# Designing a minibinder against a Dabb family protein

The target was a Dabb family protein from Bacteroidota, possibly a single domain of the full protein. Its site comprised a helical stretch and neighbouring strands, joined by a loop. The binder was a 65-residue miniprotein with three helices. All structures, and all gains or losses described here, were computed rather than measured.

Target sequence: MPSEQLPATKKSTDMKEPFVHAVYFWLKEPENLEARKKFEASIKAFIQQSAYVRSSHIGTPAPTSRPVIDSSYSYSLVVTFDSKEDQDKYQEEPVHLKFIEECKELWEKVVVYDSIVLGNEK

Starting binder sequence: QSYYELKAELDRFFKAAVGMSPAEYRALKAKYSAAIDRYLAENPPSKKTKKKRRILKMLKAILDV

Each step introduced several mutations into the parent, the best design up to that point. Mutated positions always refer to the binder.

## The C-terminus and the helical face

Step 1 changed K to M at position 29, M to F at 58 and V to L at 65, and was predicted to be deleterious. The binder's terminal V65 had rested against target F25, W107 and V110, with its backbone hydrogen-bonded to Q91 and H96. Leucine settled against V23, I100 and W107 without those bonds, a loss that may have outweighed the closer packing at 58.

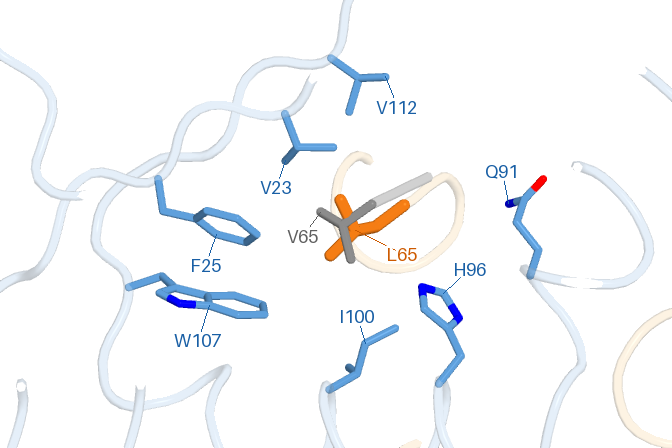
V to L at position 65 near target V23, F25, I100 and W107, with the old side chain gray, the new one orange and target residues blue. The close-ups each come from a single predicted structure, whose polar contacts are dashed; the text counts only contacts that most of the models share.

Step 2 combined A to W at position 17, V to E at 18, K to D at 29 and R to Q at 54. It was predicted to be strongly deleterious, and no reliable complex emerged. Plausible costs were a charge placed beside target L97 and E101, where valine had packed, and removal of the salt bridge from binder R54 to target E108.

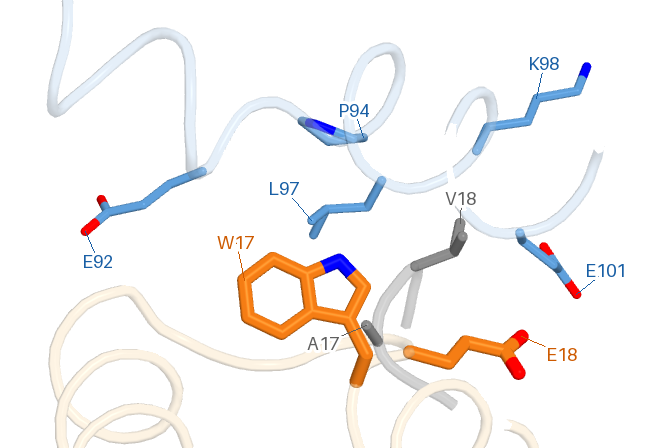
A to W at position 17 and V to E at 18, laid onto the parent's pose near target L97 and E101.

In step 3, D to Q at position 11, A to Y at 17, V to Y at 18 and R to Y at 26 were also predicted to be strongly deleterious. The binding mode became uncertain. Adjacent tyrosines may have crowded target L97, and position 26 could no longer form its salt bridge with target E92.

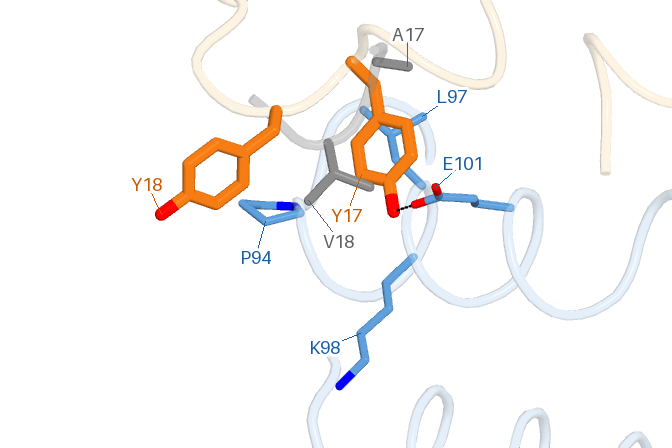
A to Y at position 17 and V to Y at 18, beside target P94, L97 and E101.

Step 4 made F to M at position 14, Y to F at 25 and A to P at 61, with a strongly deleterious prediction and no trustworthy placement. Binder F14 had covered target I100 and K104, while binder Y25 lay against E92 and L97. Both were altered, and proline could additionally have distorted the third helix.

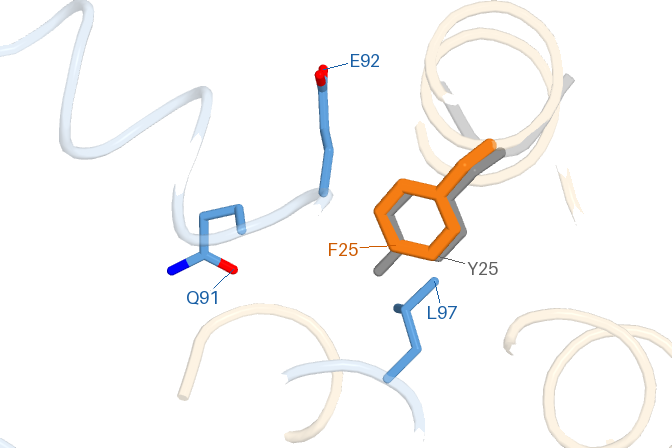
Y to F at position 25, near target Q91, E92 and L97.

Step 5 brought together V to M at position 18, A to N at 23, M to F at 58 and I to A at 62, and was predicted to be deleterious. Methionine reached target K98 in place of E101, phenylalanine met K104, W107 and E108, and alanine still touched W107. Binder V65 traded its backbone bonds to target Q91 and H96 for one to Y90. These mixed changes revealed no clear cause.

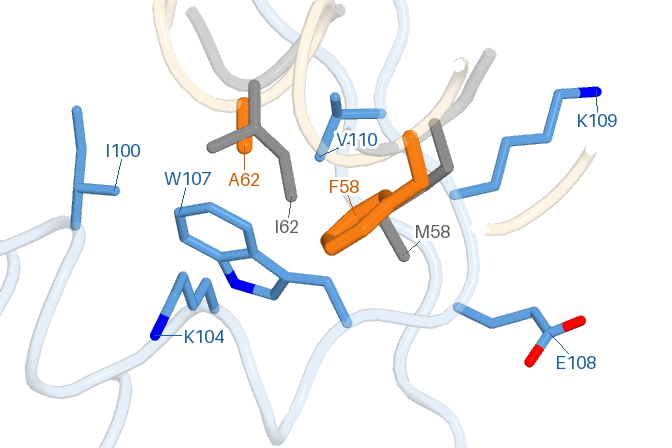
M to F at position 58 and I to A at 62, around target K104, W107 and E108.

For step 6, V to L at position 18, R to K at 26, K to Q at 29 and D to G at 64, the predicted effect was strongly deleterious. The binder's placement was unresolved. Glycine may have loosened the helix end, whose backbone had bonded to target Q91, while lysine may have paired less well than arginine with target E92.

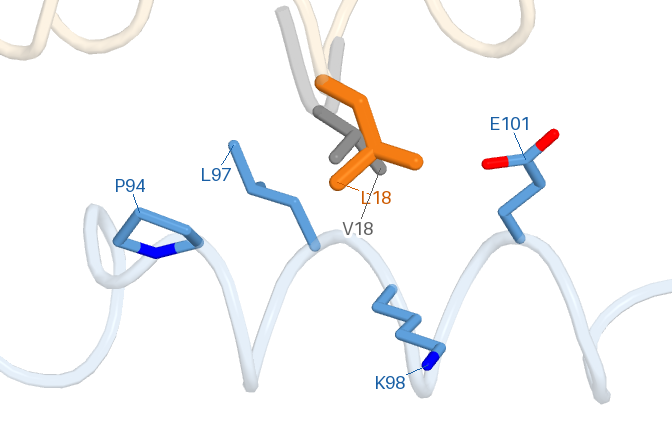
V to L at position 18, near target P94, L97 and E101.

Step 7 changed V to A at position 18, K to E at 50 and I to A at 62, and was predicted to be beneficial. Position 18 moved from target L97 and E101 to P94, position 62 retained W107, and position 50 remained outside the interface. Binder M58 now packed against target W107, K109 and V110, suggesting that smaller side chains let the helices settle better. This variant became the parent.

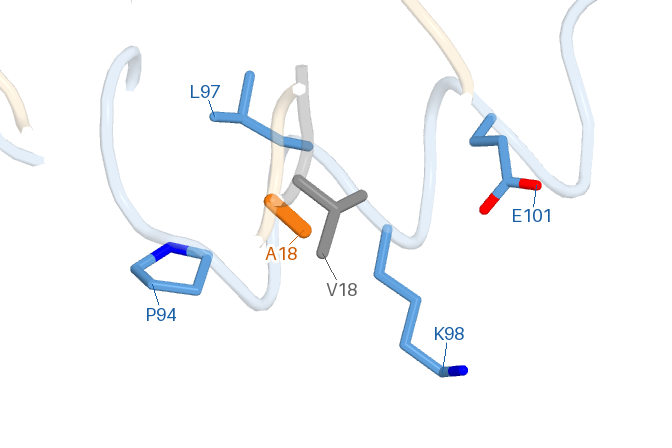
V to A at position 18, beside target P94, L97 and E101.

## The region around target W107 and the binder's periphery

Step 8 tried F to A at position 14, L to Y at 59 and A to L at 62. The combination was predicted to be strongly deleterious and yielded no dependable complex. Alanine probably left a gap over target I100 and K104, while the larger residues at 59 and 62 may have crowded K104 and W107.

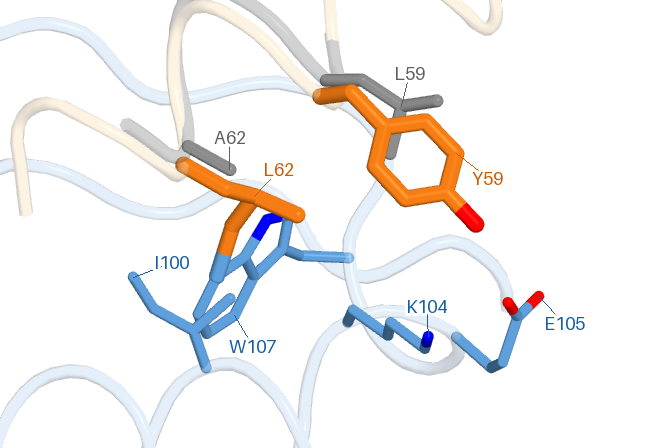
A to L at position 62 and L to Y at 59, near target I100, K104 and W107.

In step 9, Y to F at position 3, A to R at 27 and L to M at 63 were predicted to be beneficial, and all were carried forward. Positions 3 and 27 made no lasting target contact, position 63 still only grazed target Q91, and binder M58 lost some packing. The contacts did not explain the gain.

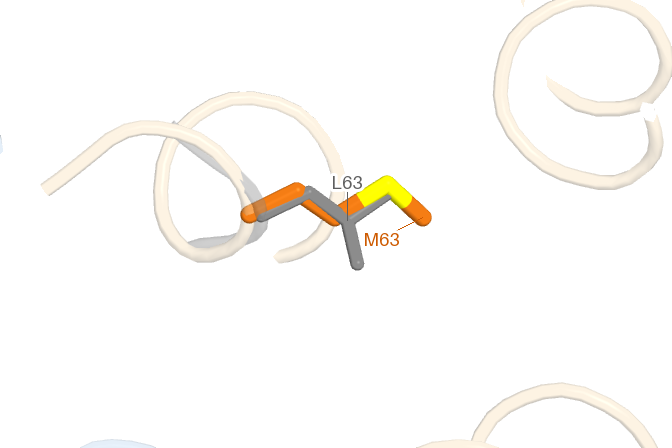
L to M at position 63, with no target residue close enough to be drawn.

Step 10 changed A to E at position 23, S to K at 33, K to H at 52 and I to T at 55. It was predicted to be beneficial and supplied the next parent. None of these residues consistently touched the target, so any effect was probably indirect. Binder R54 regained its salt bridge with target E108, and binder M58 packed against that same glutamate.

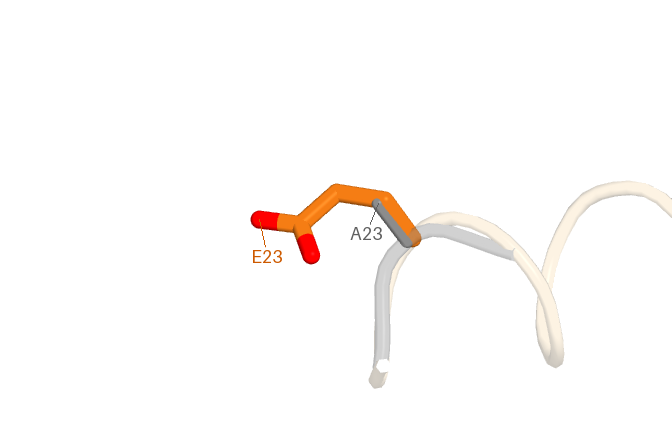
A to E at position 23, with no target residue near enough to appear.

Step 11 introduced M to R at position 58, M to L at 63 and D to E at 64, and was predicted to be strongly deleterious. Arginine formed a salt bridge with target E105 and a hydrogen bond to the K104 backbone, but approached the positive target K28. Binder K7 lost its own bridge to E105, and binder A62 left W107. The new polar contacts apparently did not repay those costs.

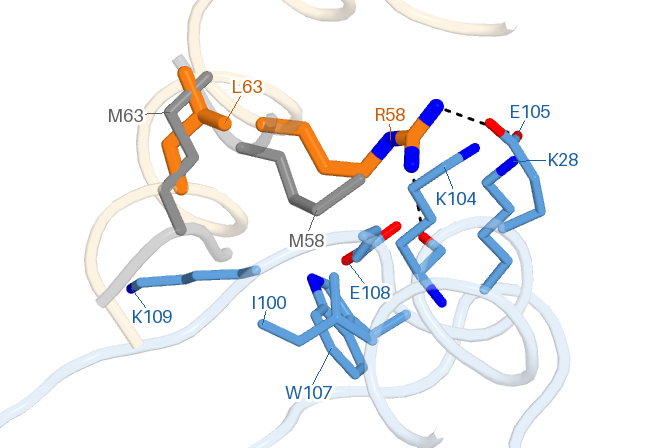
M to R at position 58 and M to L at 63, with target K28, K104, E105 and W107.

## Along the target helix and into the strands

Step 12 combined D to Y at position 11, F to V at 14, K to I at 15 and A to S at 18, with a strongly deleterious prediction. Tyrosine hydrogen-bonded to target E105 but gave up aspartate's salt bridge with K104, and binder K7 again lost E105. Valine still reached target I100, whereas serine only brushed P94. Lost charge pairing and reduced nonpolar surface may both have contributed.

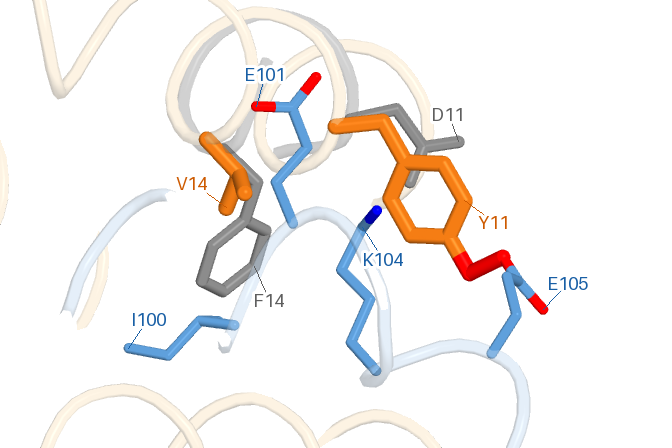
F to V at position 14 and D to Y at 11, facing target I100, K104 and E105.

In step 13, A to Y at position 18, Y to M at 25 and M to W at 63 were predicted to be strongly deleterious. Methionine kept target L97 but lost the ring's contact with E92. The new tyrosine extended from target P94 to K98, while tryptophan only skimmed the surface, so the added bulk seemed to offer little compensation.

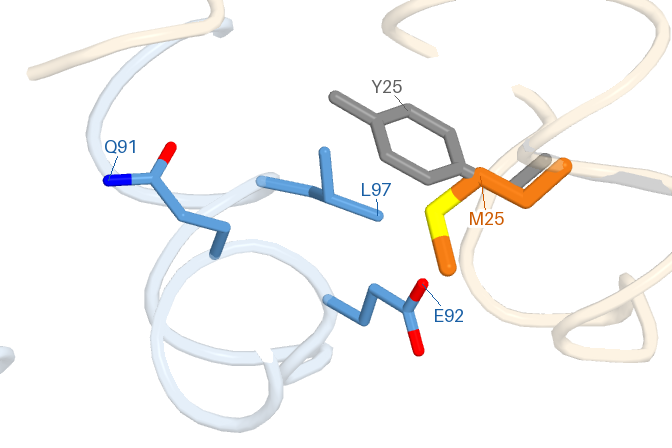
Y to M at position 25, beside target Q91, E92 and L97.

Step 14 made A to M at position 18, A to T at 62 and V to N at 65, and was predicted to be deleterious. Methionine shifted from target P94 to L97 and K98. Threonine hydrogen-bonded to target W107 and asparagine to H96, but position 65 lost its packing with F99, I100, W107 and V110. A polar amide probably suited this hydrophobic pocket poorly. The salt bridges of binder K7 and R54 also disappeared.

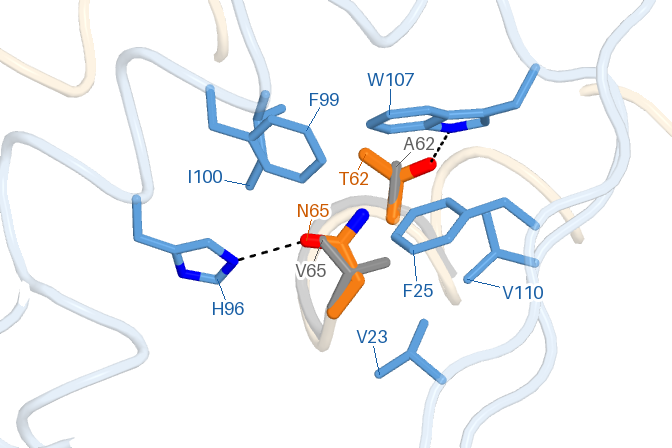
V to N at position 65 and A to T at 62, among target F25, H96, F99 and W107.

For step 15, F to L at position 14, K to R at 15, R to F at 26 and K to M at 29, the prediction was strongly deleterious. Leucine retained target K104 but lost I100, and phenylalanine touched E92 without arginine's salt bridge. Those losses, with binder V65 leaving target W107, likely outweighed the new packing of binder R15 against target E101.

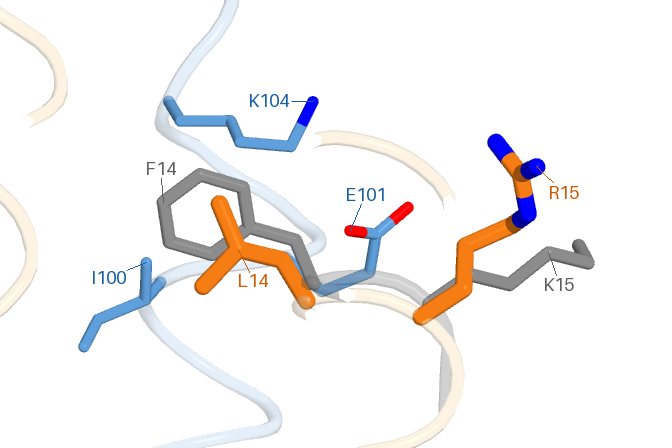
F to L at position 14 and K to R at 15, near target I100, E101 and K104.

Step 16 changed M to E at position 58, A to V at 62 and V to N at 65. It was predicted to be strongly deleterious, with no credible bound arrangement. Glutamate may have been repelled by target E108, which methionine had touched, and asparagine again offered a polar group to the hydrophobic pocket.

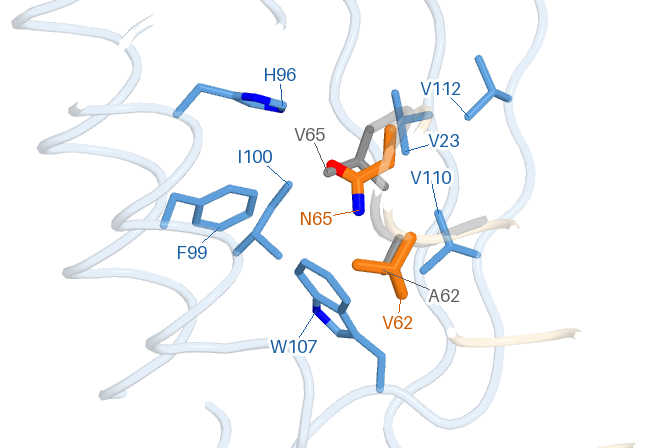
V to N at position 65 and A to V at 62, near target V23, F99, W107 and V110.

## What the target favored

The best design came from step 10 and included the mutations of steps 7 and 9. It was predicted to be far better than the start, with a confidently modelled interface.

Final binder sequence: QSFYELKAELDRFFKAAAGMSPEEYRRLKAKYKAAIDRYLAENPPSKKTEKHRRTLKMLKAAMDV

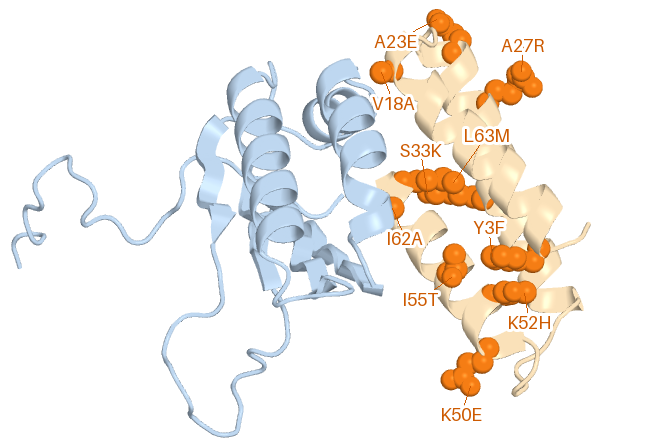
The final complex, with the target pale blue, the binder pale orange and side chains that differ from the start as orange spheres.

Because mutations came in groups, individual preferences remained inferences. The predictions favored a compact hydrophobic residue, valine, at binder position 65, nestled among target V23, F25, F99, I100, W107 and V110, with backbone bonds to H21 and Y90. They favored aromatic rings at binder 14, over target I100 and K104, and at binder 25, against target E92 and L97. Small alanines suited binder 17, 18 and 62, while M58 and L59 supplied nonpolar packing around target W107 and K104.

Around this core, the favored design paired binder K7, D11, R26 and R54 with target E105, K104, E92 and E108, respectively. The predictions argued against bulk at binder 17 and 18, charge at 58, a polar side chain at 65, proline or glycine near the end of the third helix, and giving up the rings or salt bridges.